# A Strand and a Helix on a UspA-Domain Surface

## The starting complex

The target is a UspA domain-containing protein from a Chromatiales bacterium, a member of the universal stress protein family.

Target sequence: MQRQICVNNSRPVECEETGMTGQGPIVFPTDFSAASLAGLPWAKRLTRFMETQLHVIYAAVEPQIFRVLEIEVGQAVQPSVDELITGAETRLQAFVAAHLDGLDLPVIPRILVGNPADEIIQYADEVAAAMIVIGAHGYSGVRHLILGSTTESTLQHAQCPVLCVKAE

The binder is a minibinder of 84 residues.

Starting design: MAKEKEEEEDEEVYIVFRFPNVEFFNNGFDQFAKSFKKEDDSVEIEPGELYVKVKKENADKFMKKFAKFIAKFMKKRRRRRRRR

Backbone model:
């Protein structure tokens, strides 16, 4: 018997739509760092194995967006929030083109402005994500991962499964 | 070794797989975790969490089993949410 809970754009919703495989998307947060990239091969593998979509998320507060876009602060005209978002979108689209061009499944880039962990968790709930895949720093030992604050909070508070990946 | 997609040659993957607390003790989770003890991997299980260190040569096998488990788990999780 296969009765499914539909999930639409309302939150929290118990319904799940059975699109292609009945799976929600894989959510992959990145801040463009090497540590975040450790999870990317695994996000791609999961997206393919589950025959779903990959949502690539850059979630940051405005000061972080300034730094990522290499915009000097304290001089001349400052970009508006909309211009920051547009610049961040351009950067994220370049990331997708550089790293995900060979994925034959939908790739959805999204910019979220706010506390990264909160925004990632909230977004994953909104899209009924099947899983969040997130990179980490760490050292040897199964339980001795060194996590950034975003990764640690996401692991602790997400309402969907979280795959945390550390590569040497 | 089947098709490798590894980006780093001697990559060991530390995987923390976290379920929301309510669904952790499905019987399938324990059997899924035990299926990897035959590999050269270490596996630790806590309520709602699976800690796995996966050797490069086992990565594709692990991911295929993992994806199947996730697909089944997510279907059961959504159907059972209204029970609580």
């Amino acid at each position: 018997m296969q009765r499914q809970i539909c999930v639409n754009n309302s939150r929290p919703v118990e319904c799940e739509e059975t699109g292609m495989t009945g799976q929600g998307p894989i959510v992959f947060p990145t801040d463009f760092s090497a540590a975040s990239l450790a999870g990317l091969p695994w996000a791609k593998r999961l997206t393919r194995f589950m025959e779903t979509q990959l949502h690539v998320i850059y979630a940051a507060v405005e000061p972080q967006i300034f730094r990522v876009l290499e915009i000097e602060v304290g001089q001349a005209v400052q970009p508006s929030v909309d211009e920051l978002i547009t610049g961040a979108e351009t950067r994220l689209q370049a990331f997708v083109a550089a790293h995900l061009d060979g994925l034959d499944l939908p790739v959805i880039p999204r910019i979220l402005v706010g506390n990264p962990a909160d925004e990632i968790i909230q977004y994953a709930d909104e899209v009924a994500a099947a899983m969040i895949v997130i990179g980490a720093h760490g050292y040897s030992g199964v339980r001795h991962l060194i996590l950034g604050s975003t990764t640690e909070s996401t692991l602790q508070h997400a309402q969907c499964p979280v795959l945390c990946v550390k590569a040497e | 070794m089947a098709k490798e997609k590894e980006e780093e040659e001697d990559e060991e993957v530390y995987i923390v797989f976290r379920f929301p607390n309510v669904e952790f003790f499905n019987n399938g989770f324990d059997q899924f975790a035990k299926s990897f003890k035959k590999e050269d991997d270490s596996v630790e299980i806590e309520p709602g969490e699976l800690y796995v260190k996966v050797k490069k040569e086992n990565a594709d096998k692990f991911m295929k089993k993992f994806a199947k488990f996730i697909a089944k788990f997510m279907k059961k999780r959504r159907r059972r949410r209204r029970r609580r």

Every structure here is a computer prediction, and so is every binding outcome, judged from how the modeled interface scores; nothing was measured.

In the starting model, binder strand 1 lies alongside a target strand. Binder Tyr14, Val16 and Arg18 form backbone hydrogen bonds with target Lys166, Cys164 and Val162. The loop that follows, with Phe19 and Pro20, rests on target Gln159, Cys160 and Pro161. Binder helix 3 covers a largely apolar patch formed by target Trp42, Leu46, Phe49, Met50 and Met131, while binder Glu44 forms a salt bridge with target Arg143.

Each variant below is built from the running best, the design with the strongest predicted binding so far. Its edits are kept only if it is predicted to do better.

## Helix 3 and the middle of strand 1

The first variant carries aspartate 60 to glutamate and alanine 71 to proline, both on helix 3. Asp60 forms a salt bridge with target Arg45, and Ala71 lies at the fringe of target Gln23 and Met50. When the two edits were modeled together, the complex with the target was predicted to be essentially unaffected, so the running best stands. Glu60 gives up the salt bridge and only grazes target Trp42 and Phe49, while Pro71 now rests on Gln23. The binder also shifts, and the contacts do not show clearly why the result balances.

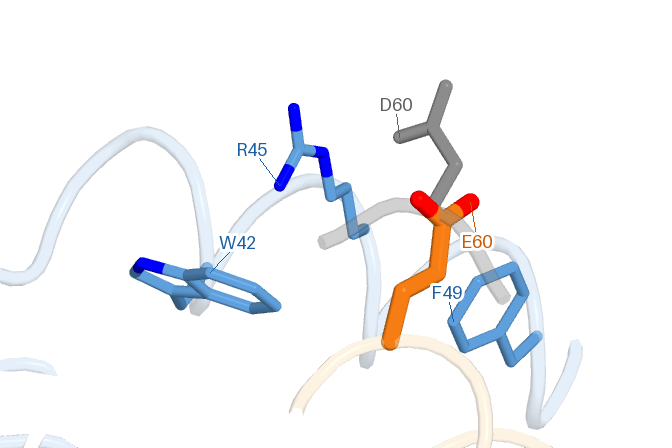
Aspartate 60 to glutamate, with the old side chain in gray, the new one in orange, and target Trp42, Arg45 and Phe49 in blue. Here and below, any dashes link polar atoms that lie close in one sampled model; the description keeps to bonds found in a majority of the models.

The next variant pairs valine 16 to isoleucine, in strand 1, with arginine 77 to phenylalanine, on helix 3. Val16 shares backbone hydrogen bonds with target Cys164; the Arg77 side chain bonds to the backbone of target Gln159. Together the edits are expected to raise affinity for the target by a large margin, and both are carried forward. Ile16 keeps the Cys164 pairing and adds contact with target Leu145, whereas Phe77 has no lasting target contact. Isoleucine's extra bulk probably helps, but the binder also shifts and the two edits are not separated.

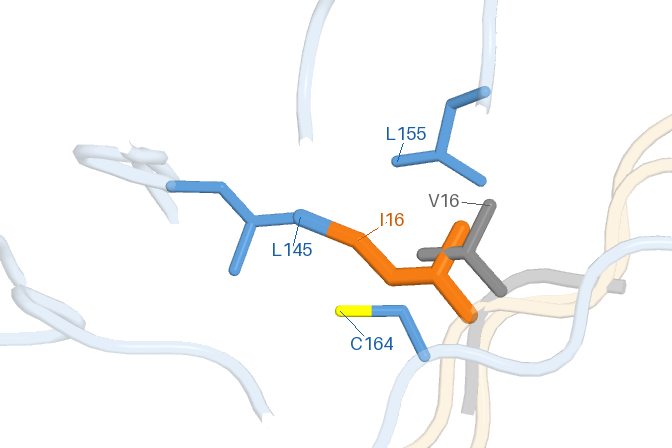
Valine 16 to isoleucine beside target Leu145, Leu155 and Cys164.

## Strand 1 and the loop after it

Three edits come next: glutamate 9 to glutamine, isoleucine 16 to tryptophan and phenylalanine 19 to glutamate. Glu9 grazes target Glu168, Ile16 sits against Leu145 and pairs with Cys164, and Phe19 covers Pro161. Predicted affinity for this variant goes down, and none of the edits is kept. Trp16 now lies on target Leu155 and pairs with Val162 instead, Gln9 touches nothing steadily, and Glu19 only brushes Gln159. A charged glutamate is likely a poor stand-in for phenylalanine against Pro161, though the tryptophan may matter as much.

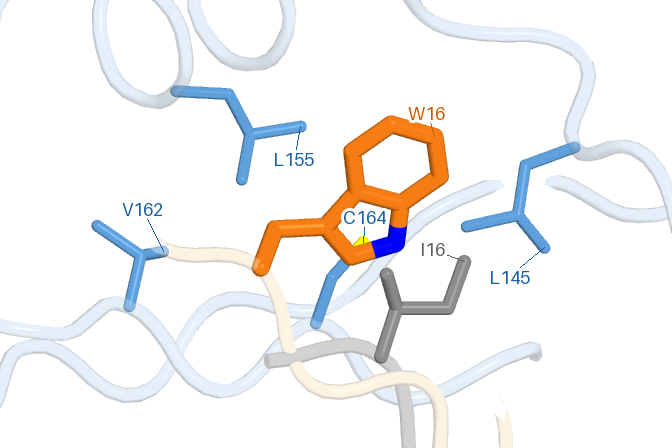
Isoleucine 16 to tryptophan, with the earlier binder laid onto the new pose, near target Leu145, Leu155, Val162 and Cys164.

Glutamate 12 to asparagine and phenylalanine 17 to arginine both fall in strand 1. Glu12 forms backbone hydrogen bonds with target Glu168, and Phe17 is surrounded by target Met131, Pro161, Val162 and Leu163. Following these edits, the target is predicted to be bound far worse than by the running best, which is retained. Asn12 moves onto target Trp42 and Arg17 onto Leu155, while the backbone pairings of Tyr14 and Arg18 disappear. A likely contributor is arginine's charge, ill suited to the apolar surroundings that Phe17 occupied.

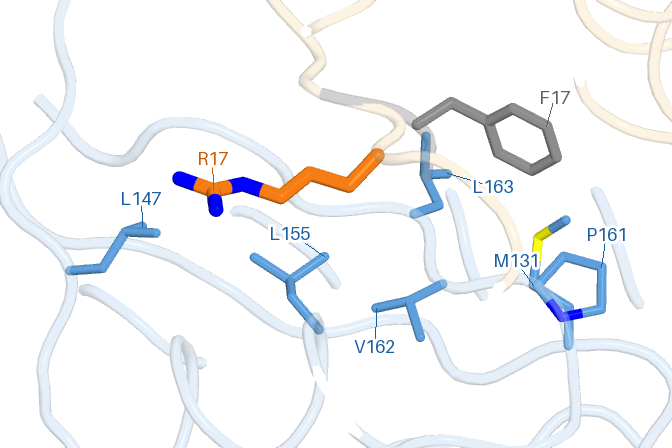
Phenylalanine 17 to arginine among target Met131, Leu147, Leu155, Pro161, Val162 and Leu163.

Phenylalanine 17 is edited again, this time to tyrosine, along with aspartate 10 to glutamate and lysine 68 to methionine. Asp10 grazes target Glu168, Phe17 has the apolar contacts just described, and Lys68 lies on Phe49. It is binding to the target that is assessed for this variant, and the model has it binding less strongly than the running best, which stays in place. Tyr17 only skims Leu155 and Val162, neither Glu10 nor Met68 holds a steady contact, and the backbone pairings of Tyr14 and Ile16 are lost. Tyrosine's added polar hydroxyl may fit this apolar site poorly, but three edits share the result.

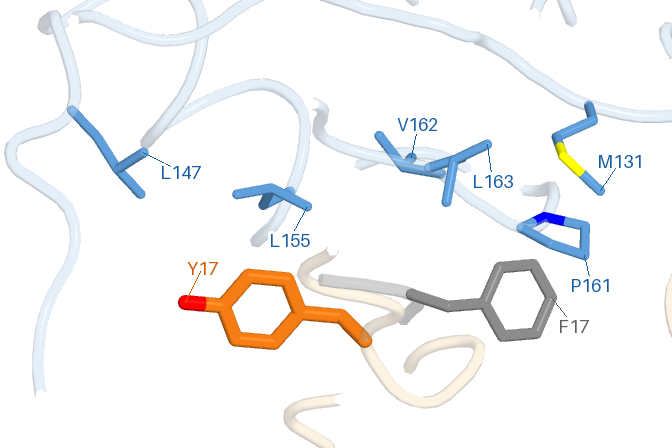
Phenylalanine 17 to tyrosine near target Met131, Leu147, Leu155, Pro161, Val162 and Leu163.

Aspartate 10 to tyrosine is combined with proline 20 to isoleucine in the loop after strand 1. Asp10 again only grazes Glu168, while Pro20 rests on target Gln159, Cys160 and Pro161. Against the running best, this pair likely loses on binding by prediction, and it is set aside. Ile20 keeps only Gln159, and Tyr10 finds no steady partner. Binder Glu11 and Glu12 gain salt bridges with target Arg45 and Lys166, yet the backbone pairings of Tyr14 and Ile16 vanish. The new charge pairs apparently do not compensate.

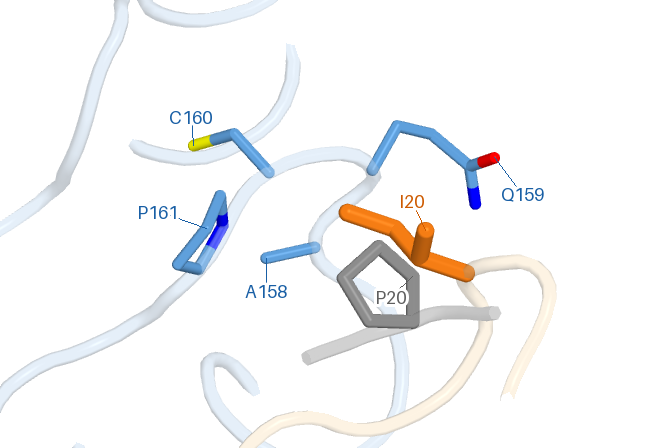
Proline 20 to isoleucine beside target Ala158, Gln159, Cys160 and Pro161.

## The loop and helix 3 together

Phenylalanine 19 to valine alters the loop, and alanine 71 to valine alters helix 3. Phe19 covers target Pro161; Ala71 sits at the margin of Gln23, Phe49 and Met50. When both were modeled, the complex with the target was predicted to be stabilized, and both edits join the running best. Val19 still covers Pro161, and Val71 makes firm contact with Phe49. Valine's larger apolar side chain at position 71 plausibly helps, although the share owed to each edit is unknown.

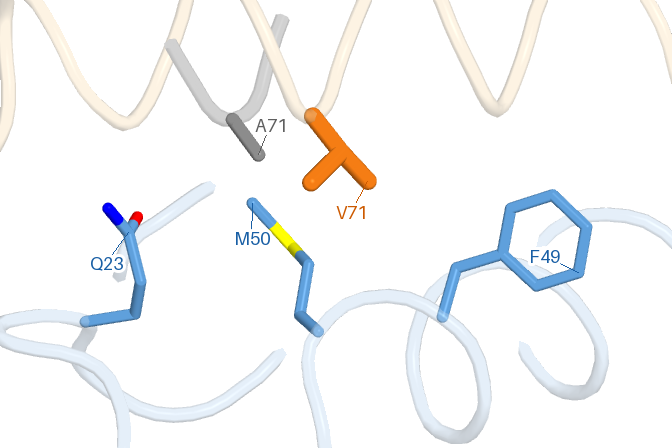
Alanine 71 to valine near target Gln23, Phe49 and Met50.

Isoleucine 16 to tyrosine, methionine 63 to tyrosine and lysine 75 to serine are tried together. Ile16 pairs with target Cys164, Met63 lies against Pro41, Trp42 and Arg45, and Lys75 grazes Gln23. The trio is expected to lower affinity for the target greatly, and the running best is unchanged. The model cannot place the new side chains reliably, so their contacts cannot be read. Two bulkier, more polar tyrosines in place of aliphatic side chains may be hard to accommodate, but that is a guess.

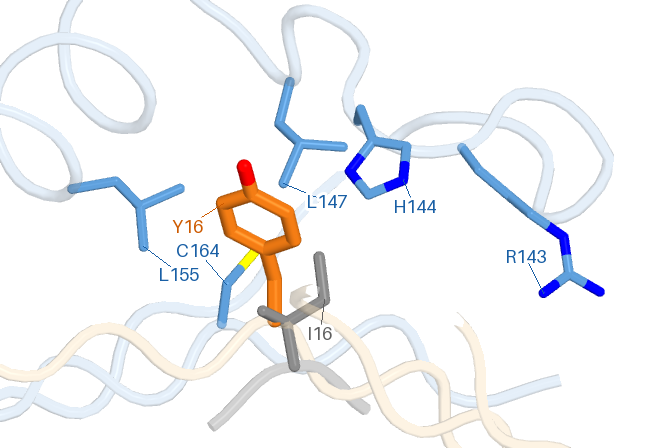
Isoleucine 16 to tyrosine, with target Arg143, His144, Leu147, Leu155 and Cys164.

Lysine 75 to asparagine and arginine 78 to glutamine lie near the end of helix 3. Lys75 lightly touches target Gln23, and Arg78 does the same with Gly22 and Gln23. Predicted affinity for the double variant stays about the same, so neither edit is adopted. Asn75 forms a hydrogen bond with Gln23, and Gln78 rests on that same residue. These polar swaps probably exchange one set of modest contacts at the rim for another.

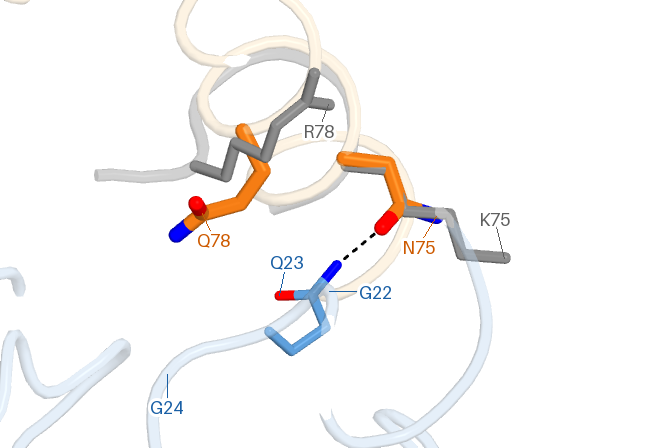
Arginine 78 to glutamine and lysine 75 to asparagine near target Gly22, Gln23 and Gly24.

Isoleucine 16 to valine is paired with methionine 74 to isoleucine on helix 3. Ile16 forms its backbone bonds with Cys164. Met74 touches target Met50, Ala130, Met131 and Pro161, and its backbone bonds to Gln23. Following these edits, the target is predicted to be bound worse than by the running best, which remains as it was. Val16 keeps the Cys164 pairing, but Ile74 reaches only Met50 and Ala130. Isoleucine's shorter reach is a plausible cause, with the smaller residue at 16 a possible second one.

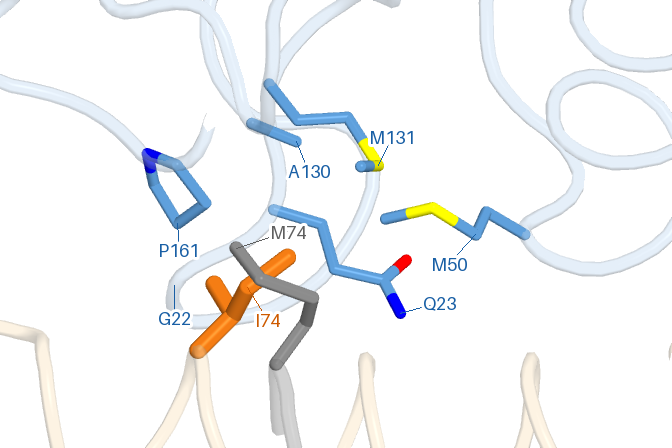
Methionine 74 to isoleucine near target Gly22, Gln23, Met50, Ala130, Met131 and Pro161.

## Outlying positions and the heart of helix 3

Glutamate 49 to aspartate lies in strand 3, and arginine 82 to tyrosine near the end of helix 3. Neither original residue holds a steady target contact. It is again binding to the target that is assessed, and this variant is predicted to bind far less strongly than the running best, which is kept. The new residues touch nothing steadily either. Elsewhere, binder Val19 and Phe25 leave Pro161, while Tyr14 and Tyr51 gain contact with Val142. These changes do not account for so large a drop.

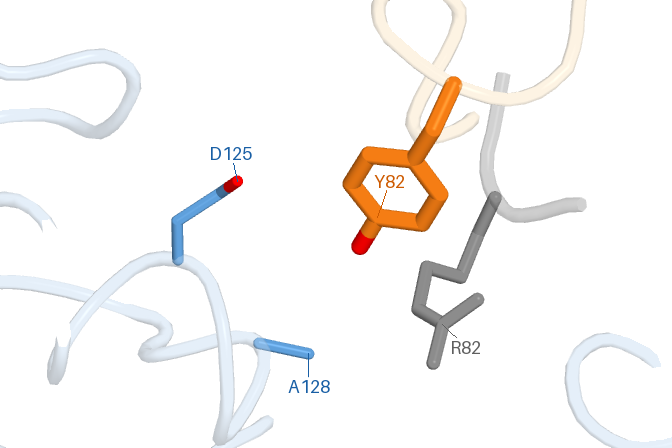
Arginine 82 to tyrosine, with the earlier binder laid onto the new pose, near target Asp125 and Ala128.

Isoleucine 45 to valine, in strand 2, accompanies two helix 3 edits, alanine 59 to glutamate and alanine 67 to valine. Ile45 and Ala59 have no steady target contact, while Ala67 lies against Arg45, Leu46 and Phe49. Against the running best, this trio likely wins on binding by prediction, and all three edits are carried forward. Val67 keeps its neighbors and adds target Trp42, and Glu59 forms a hydrogen bond with the same tryptophan. Val45 still touches nothing. The added contact with Trp42 is a reasonable explanation, but no single edit can be credited.

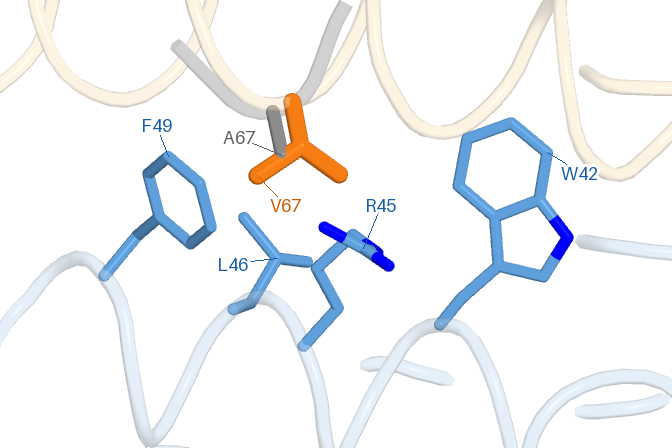
Alanine 67 to valine against target Trp42, Arg45, Leu46 and Phe49.

## The start of strand 1 and the helix behind it

Tyrosine 14 to glutamate, in strand 1, is joined by phenylalanine 25 to histidine, in helix 2. Tyr14 contacts target Ser140, Leu145 and Glu168, its side chain bonds to the backbone of Gly141, and its own backbone pairs with Lys166. Phe25 lies on Pro161. When the pair was modeled, the complex with the target was predicted to be destabilized, leaving the running best in place. Glu14 keeps the backbone pairing and gains a salt bridge with Lys166, but loses Ser140 and Gly141; His25 has no steady contact. One salt bridge probably does not replace tyrosine's broader contacts.

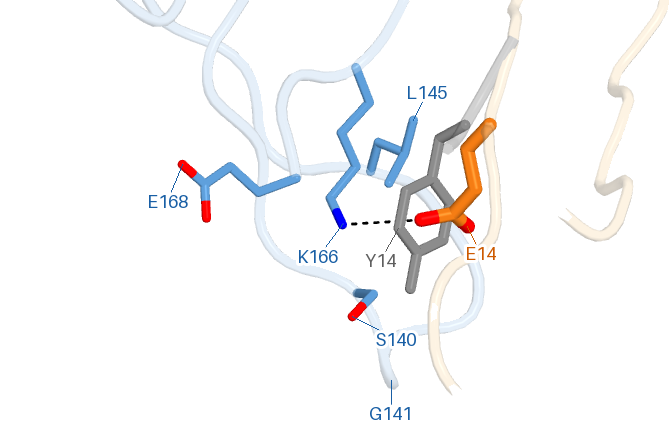
Tyrosine 14 to glutamate near target Ser140, Gly141, Leu145, Lys166 and Glu168.

Phenylalanine 66 to methionine and lysine 75 to proline both alter helix 3. Phe66 lies on target Trp42; Lys75 now has no steady contact. The pair is expected to leave affinity for the target about intact, and the running best stands. Met66 turns to Leu46, Met131 and Leu163. The binder shifts, losing the backbone bonds of Glu12 and the Glu59 bond to Trp42 while gaining other apolar contacts. Methionine is also apolar, which may be why it serves here.

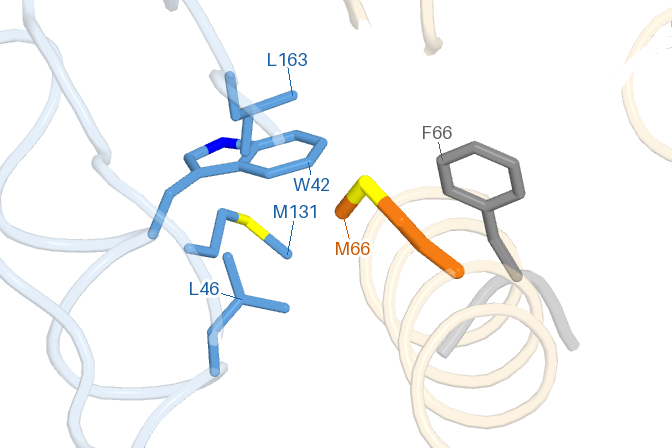
Phenylalanine 66 to methionine, with the earlier binder laid onto the new pose, near target Trp42, Leu46, Met131 and Leu163.

Lysine 75 to proline returns with valine 22 to glycine, in the loop, and phenylalanine 73 to leucine, on helix 3. None of the three original residues touches the target steadily. Predicted affinity for this variant goes down, and the edits are dropped. Gly22 and Leu73 remain without contacts, and Pro75 merely grazes Gln23. Val67 loses Trp42 while Phe66 gains Leu163, a mixed picture that does not settle the cause.

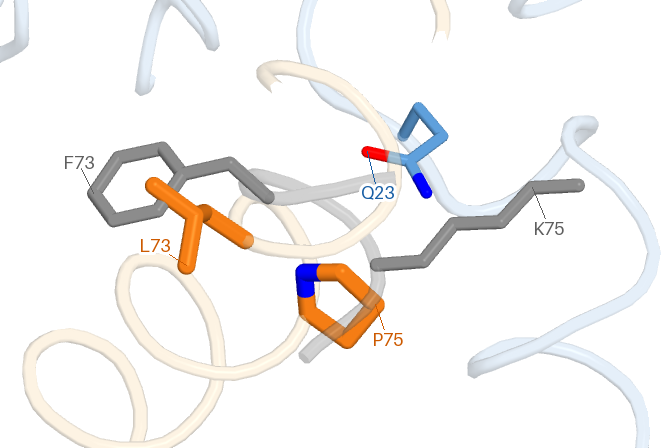
Lysine 75 to proline and phenylalanine 73 to leucine, with target Gln23.

Glutamate 12 to proline and arginine 18 to histidine alter strand 1, again alongside lysine 75 to proline. Glu12 forms backbone bonds with target Glu168, Arg18 lies on Leu155 and pairs with Val162, and Lys75 is free of contacts. Following these edits, the target is predicted to be bound worse than by the running best, which is retained. His18 keeps both contacts and adds a side-chain bond to the backbone of Leu155. Pro12 only skims Lys166, Ala167 and Glu168, and Pro75 touches nothing steadily. Proline has no backbone N–H, which may weaken pairing at position 12.

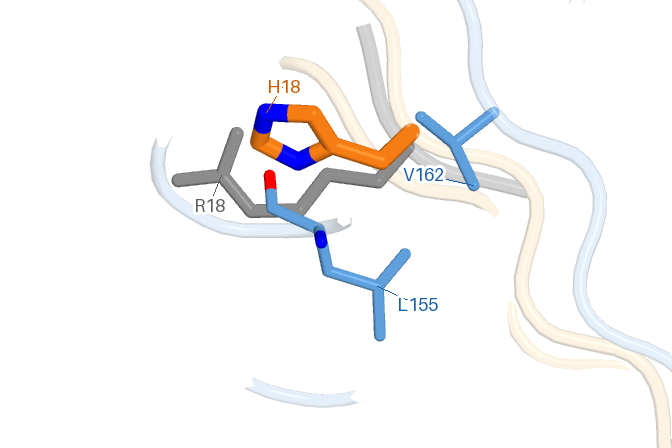
Arginine 18 to histidine beside target Leu155 and Val162.

Glutamate 11 to lysine sits in the loop before strand 1, and lysine 56 to arginine on helix 3. Glu11 grazes target Glu168, and Lys56 has no steady contact. Binding to the target is what is assessed, and the variant is predicted to bind about as strongly as the running best, so nothing changes. Lys11 now rests on Glu168, a pairing of opposite charges, while Arg56 grazes Ala167 and Glu168. These gains at the edge appear too small to matter.

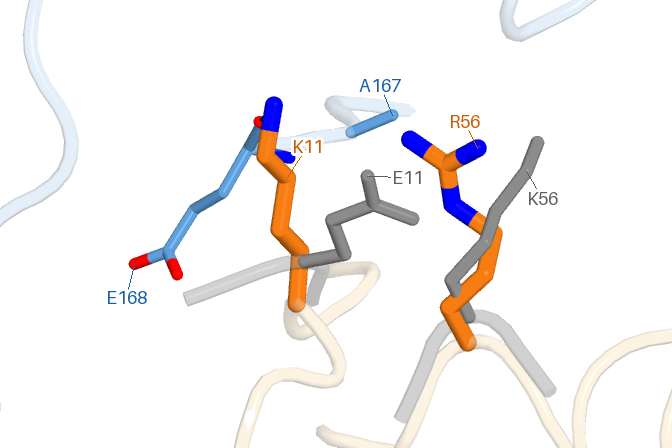
Glutamate 11 to lysine and lysine 56 to arginine near target Ala167 and Glu168.

Glutamate 12 to proline, lysine 56 to arginine and lysine 75 to proline are then combined. Glu12 has its backbone bonds with Glu168; the two lysines have no steady contacts. Against the running best, the trio likely loses on binding by prediction and is not adopted. Pro12 only brushes Lys166, and Phe25 leaves Pro161. The edits at 56 and 75 each appeared earlier in a variant of unchanged predicted affinity, so suspicion falls on proline 12, without proof.

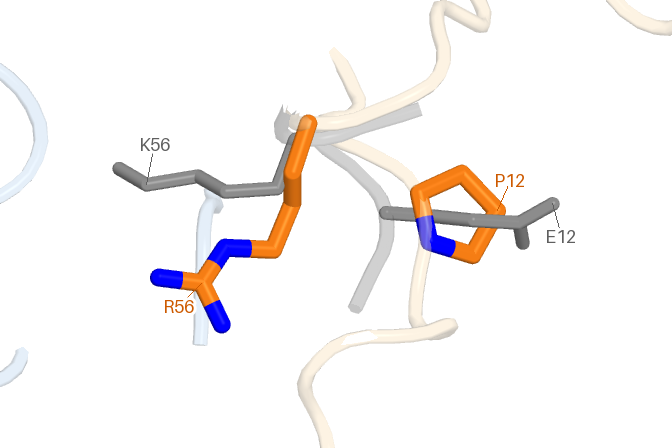
Glutamate 12 to proline and lysine 56 to arginine, with no target residue close enough to be drawn.

## The assembled interface

The overall best is the running best that emerged with valine 67. It differs from the starting design by isoleucine 16, valine 19, valine 45, glutamate 59, valine 67, valine 71 and phenylalanine 77, and its predicted binding is far better.

Final design: MAKEKEEEEDEEVYIIFRVPNVEFFNNGFDQFAKSFKKEDDSVEVEPGELYVKVKKENEDKFMKKFVKFIVKFMKKFRRRRRRR

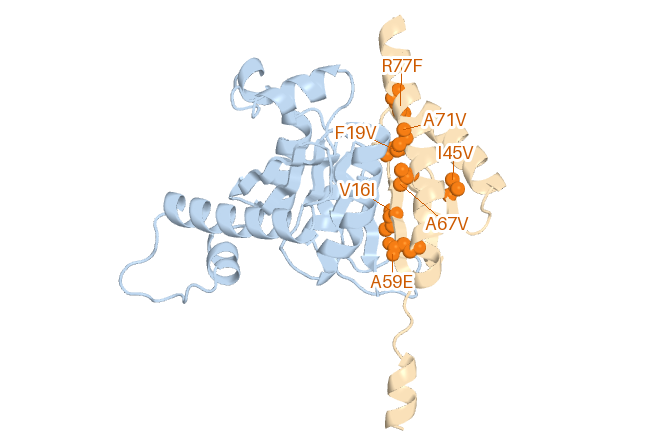
The whole final complex, with the target in pale blue, the binder in pale orange, and the side chains that differ from the start as orange spheres.

## What this target wants from a binder

The predictions favor a strand that pairs with the target's backbone from Val162 to Glu168, through binder positions 12, 14, 16 and 18. Within it, position 16 favors isoleucine: valine, tryptophan and tyrosine each appear only in weaker variants, always with other edits. Position 17 favors phenylalanine among apolar target residues, with arginine and tyrosine best avoided. Tyrosine suits position 14, and proline or asparagine at 12 looks risky.

Against target Pro161, the favored loop has a compact apolar residue at 19 and proline at 20; glutamate at 19 and isoleucine at 20 accompany losses. On helix 3, valines at 67 and 71 and methionines at 63 and 74 suit the patch around Trp42, Phe49 and Met50, while position 66 accepts phenylalanine or methionine. In the final model, acidic Glu46 and Glu49 also form salt bridges with target Arg143.

The rim is more forgiving: positions 11, 56, 75 and 78 all accept some changes at little predicted cost. Lack of contact is no guarantee of safety, however, since edits at 49 and 82 together came with a large predicted loss. Because most edits were tested in company, these preferences are best read as guidance for the next design, not as settled rules.